Q: The target is a winged helix-turn-helix transcriptional regulator from Candidatus Bathyarchaeota archaeon.

Target sequence: MSYGGVKGMAMEELLGNRSRMRILKLLYAVGELNVSEIARRLGVNYSEAKKHLQILEDAGLLVHKTFGRIRLYRLNEASKKVKAIKNFIEAWEKSEMCSSS

Starting minibinder: HLSEEEQRRRRARAFREAVKERMFAIAFAALYGLEGVETEEDIQRVAREYARGMREIIEELAREYDVDVRFNRRMNDRFVREFADAVREVLQ

Folding the sequences together gives this model.
Amino acid sequence: MSYGGVKGMAMEELLGNRSRMRILKLLYAVGELNVSEIARRLGVNYSEAKKHLQILEDAGLLVHKTFGRIRLYRLNEASKKVKAIKNFIEAWEKSEMCSSS
Amino acid sequence: HLSEEEQRRRRARAFREAVKERMFAIAFAALYGLEGVETEEDIQRVAREYARGMREIIEELAREYDVDVRFNRRMNDRFVREFADAVREVLQ
Repeated sequence: MSYGGVKGMAMEELLGNRSRMRILKLLYAVGELNVSEIARRLGVNYSEAKKHLQILEDAGLLVHKTFGRIRLYRLNEASKKVKAIKNFIEAWEKSEMCSSS
Repeated sequence: HLSEEEQRRRRARAFREAVKERMFAIAFAALYGLEGVETEEDIQRVAREYARGMREIIEELAREYDVDVRFNRRMNDRFVREFADAVREVLQ
């Protein structure tokens, strides 16, 4: 019952969707994108992209703002989780992969 | 037309990008799904599970991309320590 951390398999399945991983990479690289543009870059329809964006926003990784009729999504830069993930990935990459080259 | 050395460098780069993509997903899942994590022992357990999952992923991706990367004990211990630090930062 406790996430006692993280039950690895369940967590992987929850976030194992390639589209959600690609959204995180896109917004990290570009900054902000509207739903239609995200859908286009992922090769999925608007409804599917919006569903993934909602999941990521509910998780606290994304925020959106509305400009007219357009929703603009970006990474939640105030989130400690987003910052911790970035710092962790950068540190891991430098210490584990680069040292073996 | 690429040399074998250049092909190897391209595969290694692609491997590293694939690993980073998986690290985003799993770290997000691990940090967002924290529940009942109160003690240092809980934190260490979470970090060890994260490291184990990443070992499996890195070994699988290394085979897929045909790169010579091994997940050793030093890498595991450092991974556990650094992820535990990330968990502590989130809980503060």

A: All structures and binding outcomes here are computational estimates, and none has been measured.

Q: What does Phe83Trp, in the binder's third helix, do?

A: Predicted binding is about the same, so the starting design remains the template. Either ring rests against target Phe88, and the larger one shifts the pose with no net benefit.

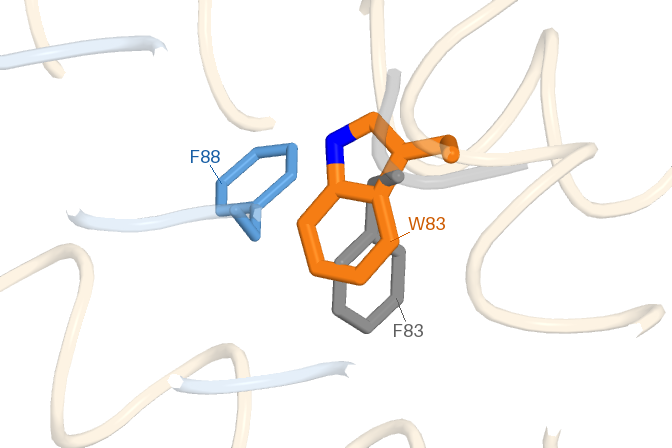
Phe83Trp beside target Phe88, with the old side chain gray, the new one orange and target residues blue. Throughout, dashed lines are the polar contacts of just the one model drawn; the description keeps to bonds found in a majority of the models.

Q: What about Leu31Asp in the first helix, with Glu89Gln in the third?

A: The pair is expected to reduce affinity greatly and is dropped. The binder can no longer be placed reliably. Its Leu31 lies against target Ile85, so a charge at this hydrophobic spot is a plausible cause, though neither mutation is isolated.

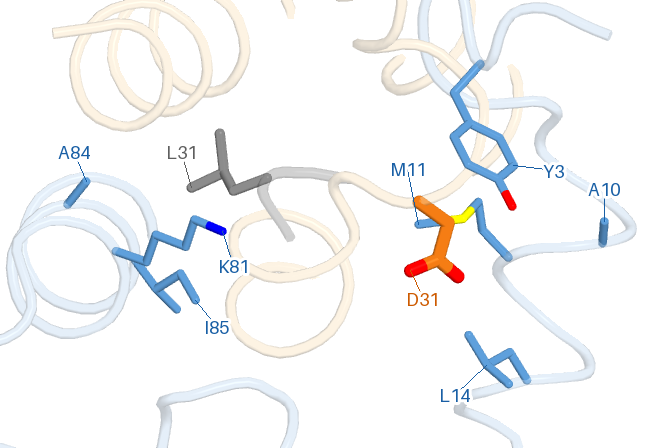
Leu31Asp laid onto the template's pose, near target Met11, Lys81, Ala84 and Ile85.

Q: And Ala29Ile with Tyr32Ser, both in the first helix?

A: The modelled interaction is no stronger or weaker, and neither is kept. In a shifted pose, isoleucine reaches beyond target Met11 to Glu12 and Leu15. Serine trades tyrosine's packing against target Ala59 and Lys81 for a Met11 contact and a hydrogen bond to Lys81. Gains and losses may cancel.

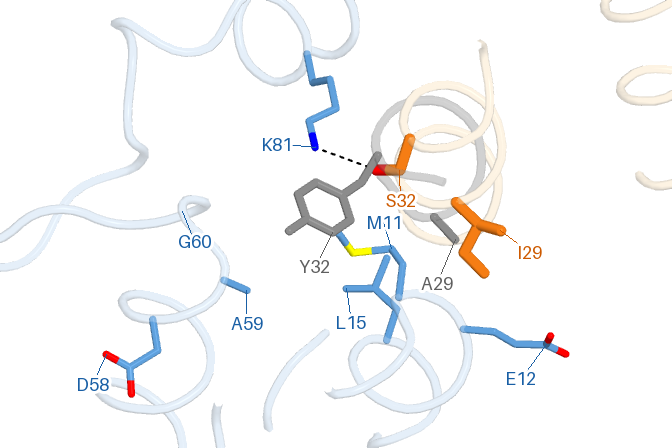
Tyr32Ser and Ala29Ile with target Met11, Glu12, Leu15, Ala59 and Lys81.

Q: How do Ala25Phe in the first helix and Arg78Ile in the third fare?

A: They are computed to be neutral together, so the template stays. Phenylalanine adds target Glu12, Leu15 and Gly16 to alanine's Met21 contact, while isoleucine gives up arginine's hydrogen bond to target Ser95. The pose also moves.

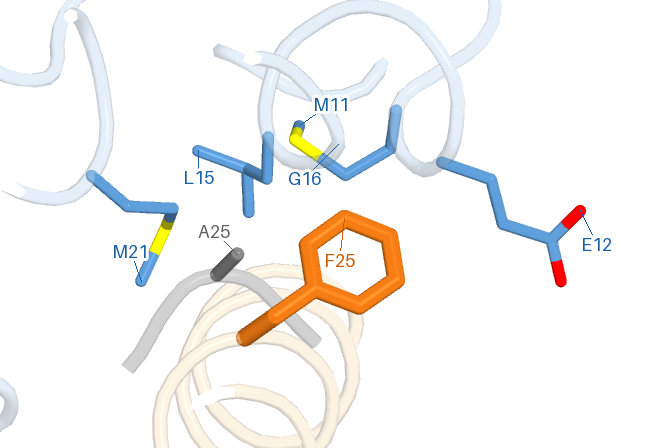
Ala25Phe with target Glu12, Leu15, Gly16 and Met21.

Q: What happens with Glu35Pro in a loop and Arg45Ala in the second helix?

A: Predicted binding is far weaker, and both are discarded. No reliable pose emerges, which the contacts do not explain: binder Glu35 only grazes target Gly4 and Gly5, and binder Arg45 has no consistent partner on the target. The binder's own fold may suffer.

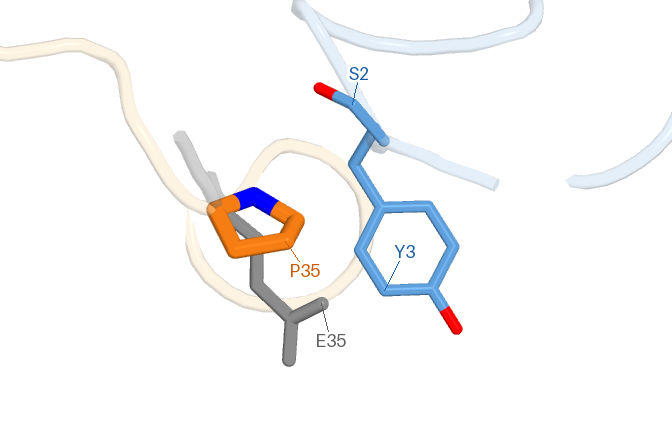
Glu35Pro laid onto the template's pose, near target Ser2 and Tyr3.

Q: What does Arg78Phe do alone?

A: It is expected to enhance affinity and enters the template. A hydrogen bond to target Ser95 gives way to packing against Ala91, Trp92, Ser95 and Met97, a largely nonpolar patch that seems to suit a broad ring. Binder Arg16, Lys20 and Met75 also pick up target Cys98, Trp92 and Met97, respectively.

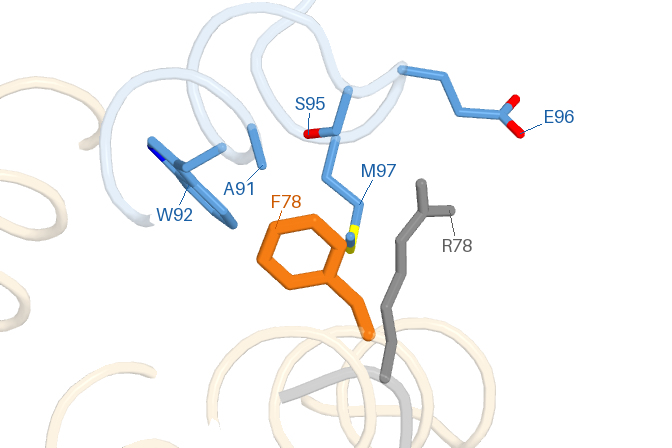
Arg78Phe among target Ala91, Trp92, Ser95 and Met97.

Q: And Glu82Ala with Glu89Gln, along the third helix?

A: The variant ties with the template and is set aside. Alanine keeps target Phe88 but loses Ala91. Glutamine, like glutamate, contacts target Ala84 and hydrogen-bonds to Asn87, so that bond appears not to need a charge.

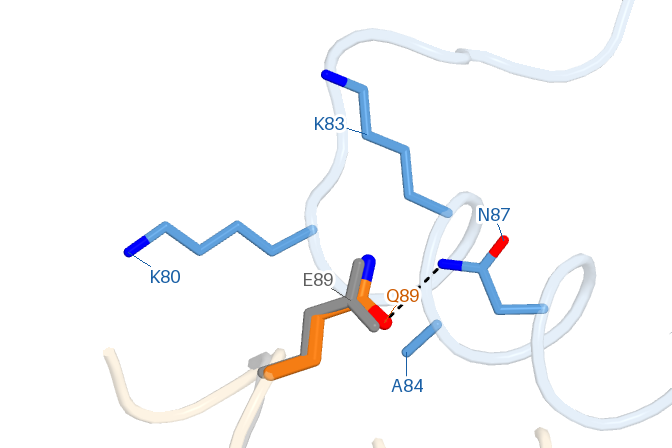
Glu89Gln with target Lys80, Lys83, Ala84 and Asn87.

Q: What if Glu89Gln comes with Ala25Lys?

A: The modelled interaction gets much stronger, and both are carried forward. Lysine reaches target Leu15 as well as Met21, probably through its long hydrocarbon stem, while glutamine preserves glutamate's contacts. That points toward the lysine, but no trial tests it alone.

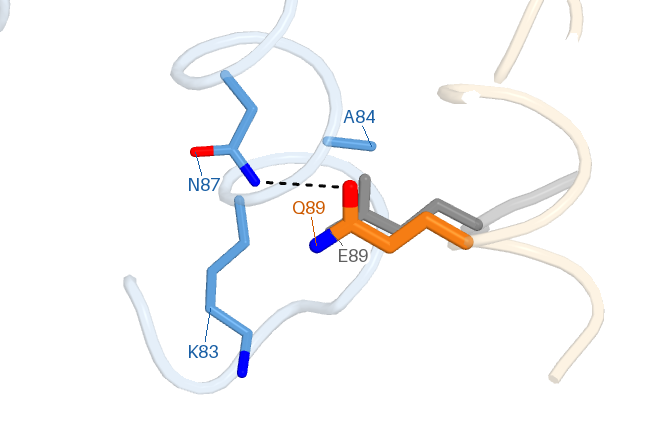
Glu89Gln beside target Lys83, Ala84 and Asn87.

Q: How does the loop mutation Val69Arg compare?

A: It is level by the score and is not adopted. Neither valine nor arginine engages the target consistently, which probably explains the indifference.

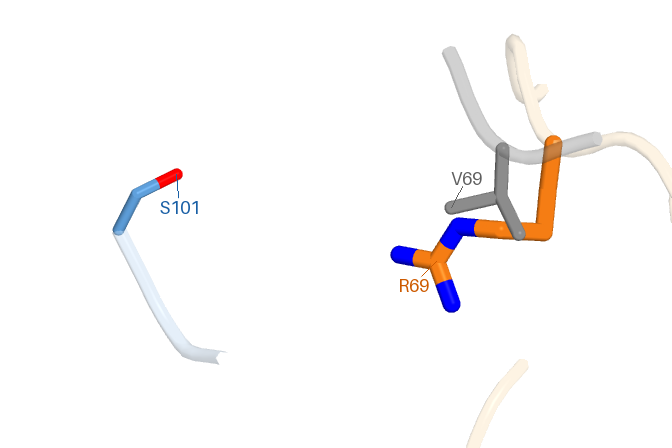
Val69Arg with target Ser101.

Q: What about Tyr32Ile in the first helix?

A: It is computed to be highly unfavorable, so tyrosine stays. Both side chains meet target Met11, Leu61 and Lys81, although binder Lys25 loses target Leu15. That hardly explains so large a drop; branched isoleucine may fit the surface less well than a flat ring with a hydroxyl.

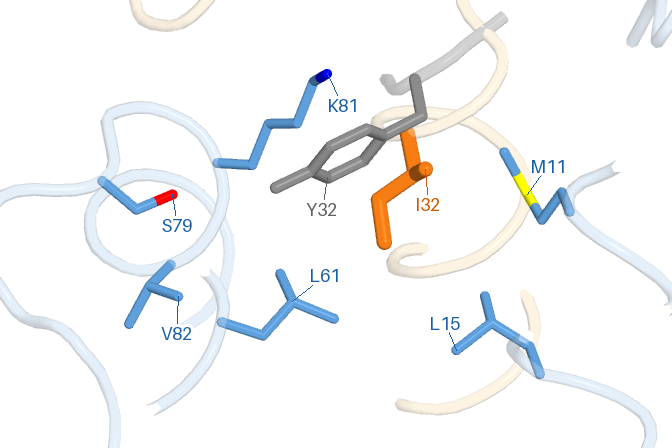
Tyr32Ile with target Met11, Leu61, Ser79 and Lys81.

Q: And Val69Tyr in the loop, with Ala86Leu in the third helix?

A: This variant is far inferior by the score and is dropped. Tyrosine just brushes target Met97, while leucine presses against target Ala84, Ile85 and Phe88, where alanine makes little contact. Meanwhile binder Lys25 loses target Leu15, and binder Phe79 loses target Phe88. Added bulk may disturb existing packing, but either mutation could be responsible.

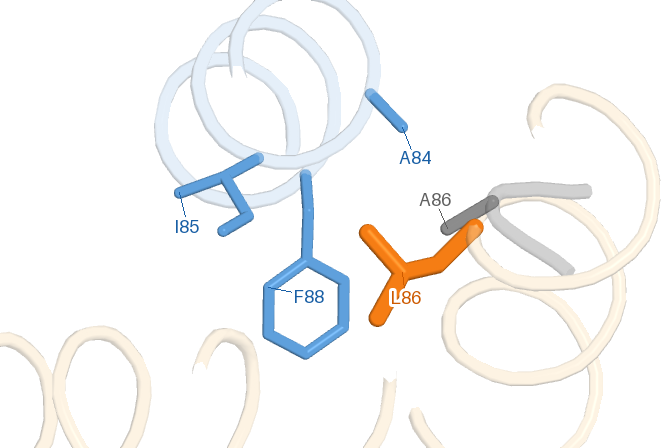
Ala86Leu beside target Ala84, Ile85 and Phe88.

Q: What comes of Phe78Thr with Glu82Val?

A: Predicted binding is weaker, so the template holds. Threonine retains only target Trp92 from the ring's patch, whereas valine keeps glutamate's contacts with target Phe88 and Ala91. Losing the ring is the likelier cause, despite a new hydrogen bond from binder Arg74 to target Ser99.

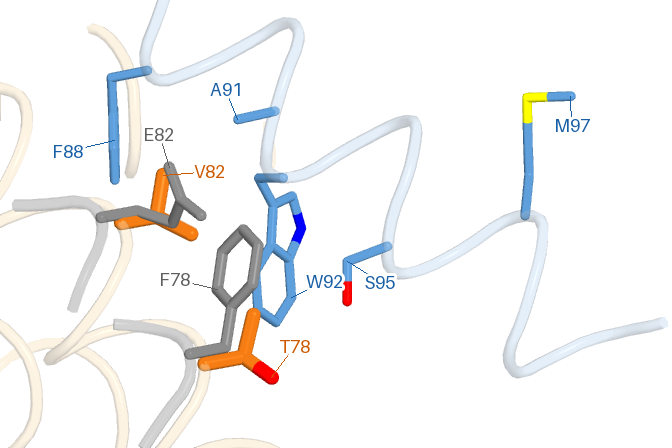
Phe78Thr and Glu82Val with target Phe88, Ala91, Trp92, Ser95 and Met97.

Q: What about Glu82Ala by itself?

A: Expected affinity hardly moves, and glutamate stays. Alanine again holds target Phe88 and loses Ala91. Binder Lys25 also loses target Leu15, so that loss alone is unlikely to explain the large drops in earlier trials.

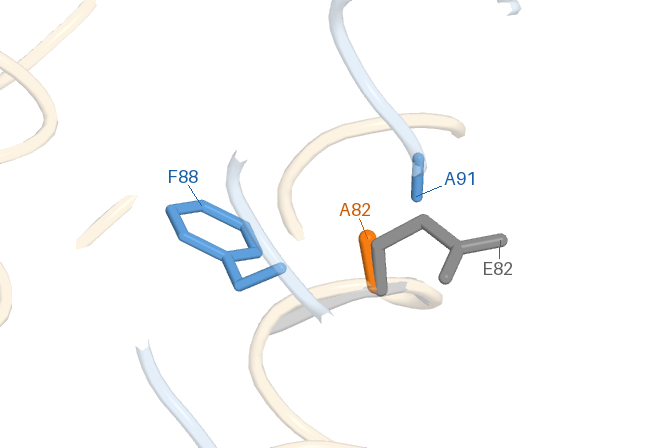
Glu82Ala beside target Phe88 and Ala91.

Q: How does Phe24Met, in the first helix, fare?

A: It is computed to be favorable and joins the template. Methionine keeps target Tyr28 and Ile89, exchanging Lys25 and Ile85 for Met21 and Leu24. A flexible nonpolar chain may follow this surface between target helices better than a rigid ring. Binder Glu21 also gains contact with target Met21.

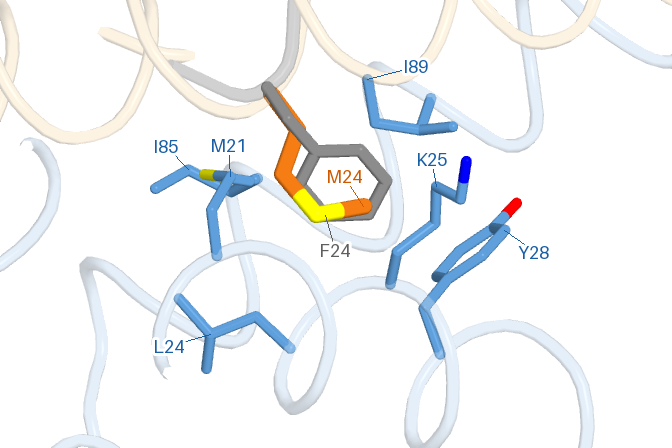
Phe24Met among target Met21, Leu24, Lys25, Tyr28, Ile85 and Ile89.

Q: And Glu17Arg in the first helix, with Glu35Asp in the loop?

A: The modelled interaction is essentially unchanged, and neither is retained. The glutamates only skim target Lys25 and Tyr3, respectively, and their replacements make no lasting contact, so little seems to be at stake.

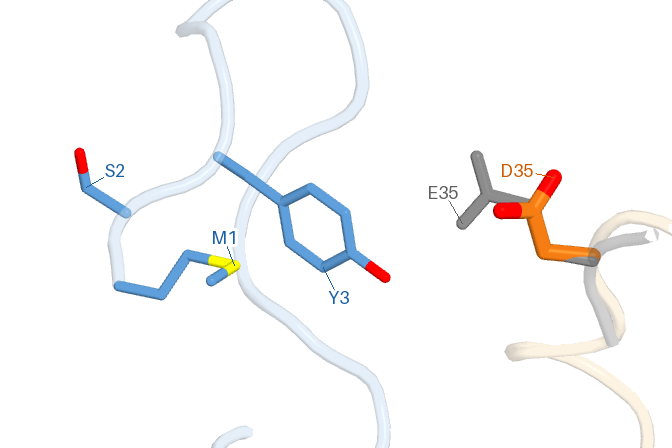
Glu35Asp with target Met1, Ser2 and Tyr3.

Q: What do Lys20Leu and Ala29Ile do together in the first helix?

A: Predicted binding is stronger, and the template takes both. Leucine gives up a salt bridge to target Glu93 but still lies against Glu93 and Ile89. It also reaches target Lys25, as binder Met24 now does. Isoleucine firms up alanine's faint contacts with target Met11 and Glu12. Extra packing appears to outweigh the lost charge pair, though the credit cannot be divided.

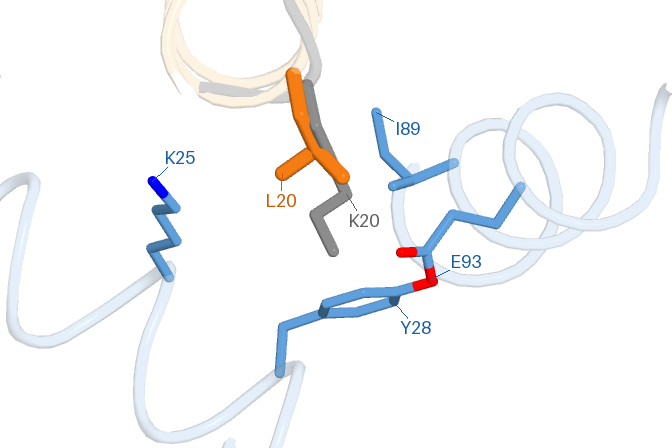
Lys20Leu with target Lys25, Tyr28, Ile89 and Glu93.

Q: What about Gln89Arg in the third helix?

A: It is comparable by the score, and glutamine remains. Arginine loses the contact with target Ala84 and the hydrogen bond to Asn87, merely brushing Lys80. This suggests those interactions contribute little.

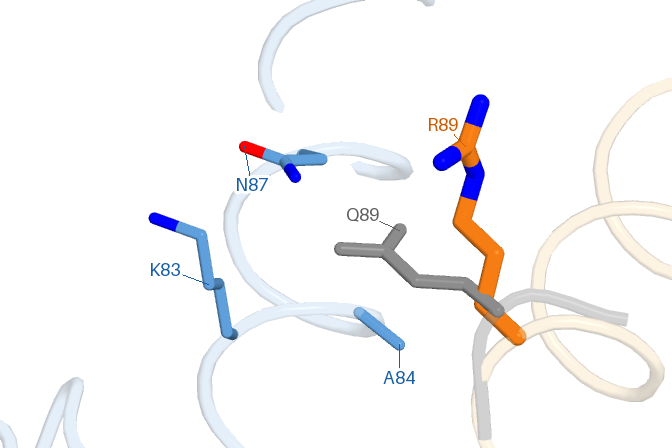
Gln89Arg beside target Lys83, Ala84 and Asn87.

Q: And Arg74Leu with Ala86Leu, in the same helix?

A: The pair is computed to be neutral and is left out. Binder position 74 stays marginal, near target Met97. Binder Leu86 again meets target Ala84, Ile85 and Phe88, while binder Gln89 loses its hydrogen bond to target Asn87. Leucine at 86 is thus tolerated in this setting, with no evident gain.

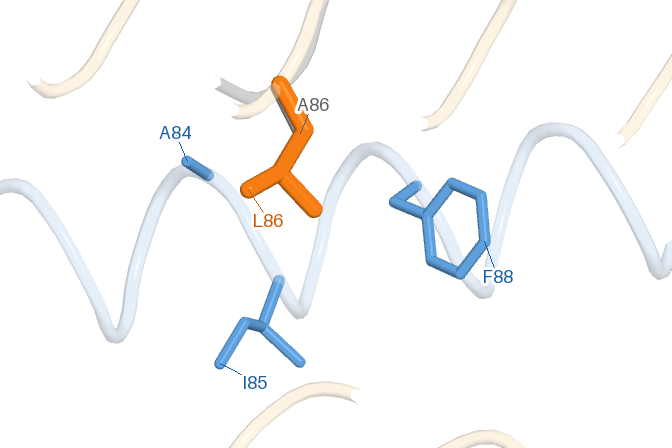
Ala86Leu with target Ala84, Ile85 and Phe88.

Q: What does Ile29Tyr do in the first helix?

A: Predicted binding is similar, so isoleucine stays. Tyrosine keeps target Met11 and Glu12 and adds Tyr3, a loop residue near the chain's start that may be too mobile to offer much.

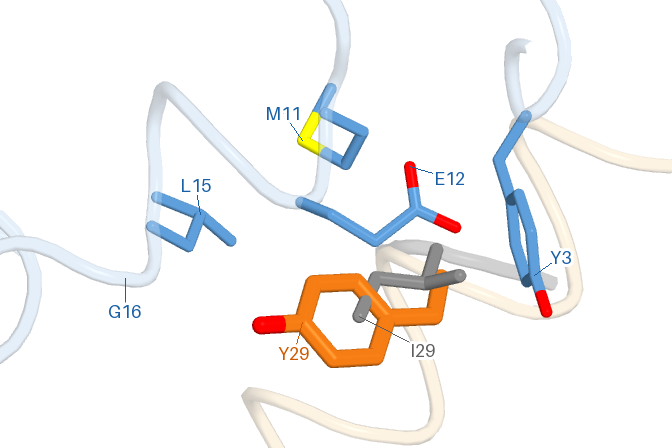
Ile29Tyr with target Tyr3, Met11, Glu12 and Leu15.

Q: Which design ranks highest overall?

A: The one carrying Lys20Leu, Phe24Met, Ala25Lys, Ala29Ile, Arg78Phe and Glu89Gln. Its interface is modelled with confidence, and its predicted binding is far stronger than the starting design's.

Its sequence: HLSEEEQRRRRARAFREAVLERMMKIAFIALYGLEGVETEEDIQRVAREYARGMREIIEELAREYDVDVRFNRRMNDFFVREFADAVRQVLQ

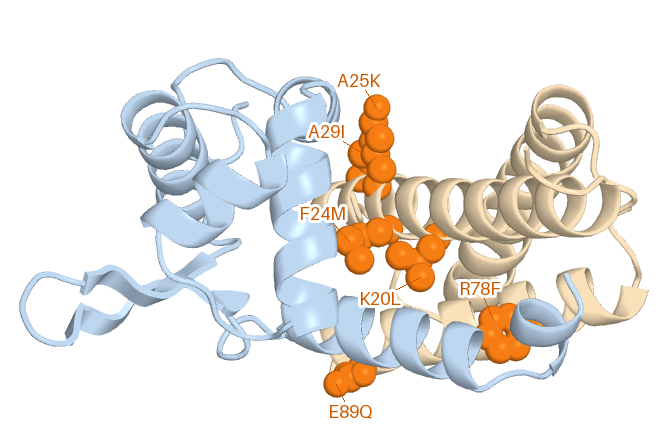
The whole final complex, with the target pale blue, the binder pale orange and side chains that differ from the start as orange spheres.

Q: What does this target want from a binder?

A: The predictions favor broad, mostly nonpolar packing from the binder's first and third helices. In the first, they favor flexible methionine at 24, leucine at 20 together with isoleucine at 29, and lysine at 25, whose gain comes paired with glutamine at 89. Binder Phe28 and Leu31 cover target Ile85, while binder Tyr32 lies against target Met11, Leu61 and Lys81 and hydrogen-bonds to Ser79.

In the third helix, they favor an aromatic ring at 78 against target Ala91, Trp92, Ser95 and Met97, with binder Met23 and Phe79 also covering target Phe88 and Trp92. Binder positions 82, 83 and 89 accept some variation, and extra contacts alone do not ensure stronger predicted binding. The predictions argue against isoleucine at 32 and, less certainly because each comes with another mutation, against aspartate at 31, proline at 35, threonine at 78, and tyrosine at 69 combined with leucine at 86.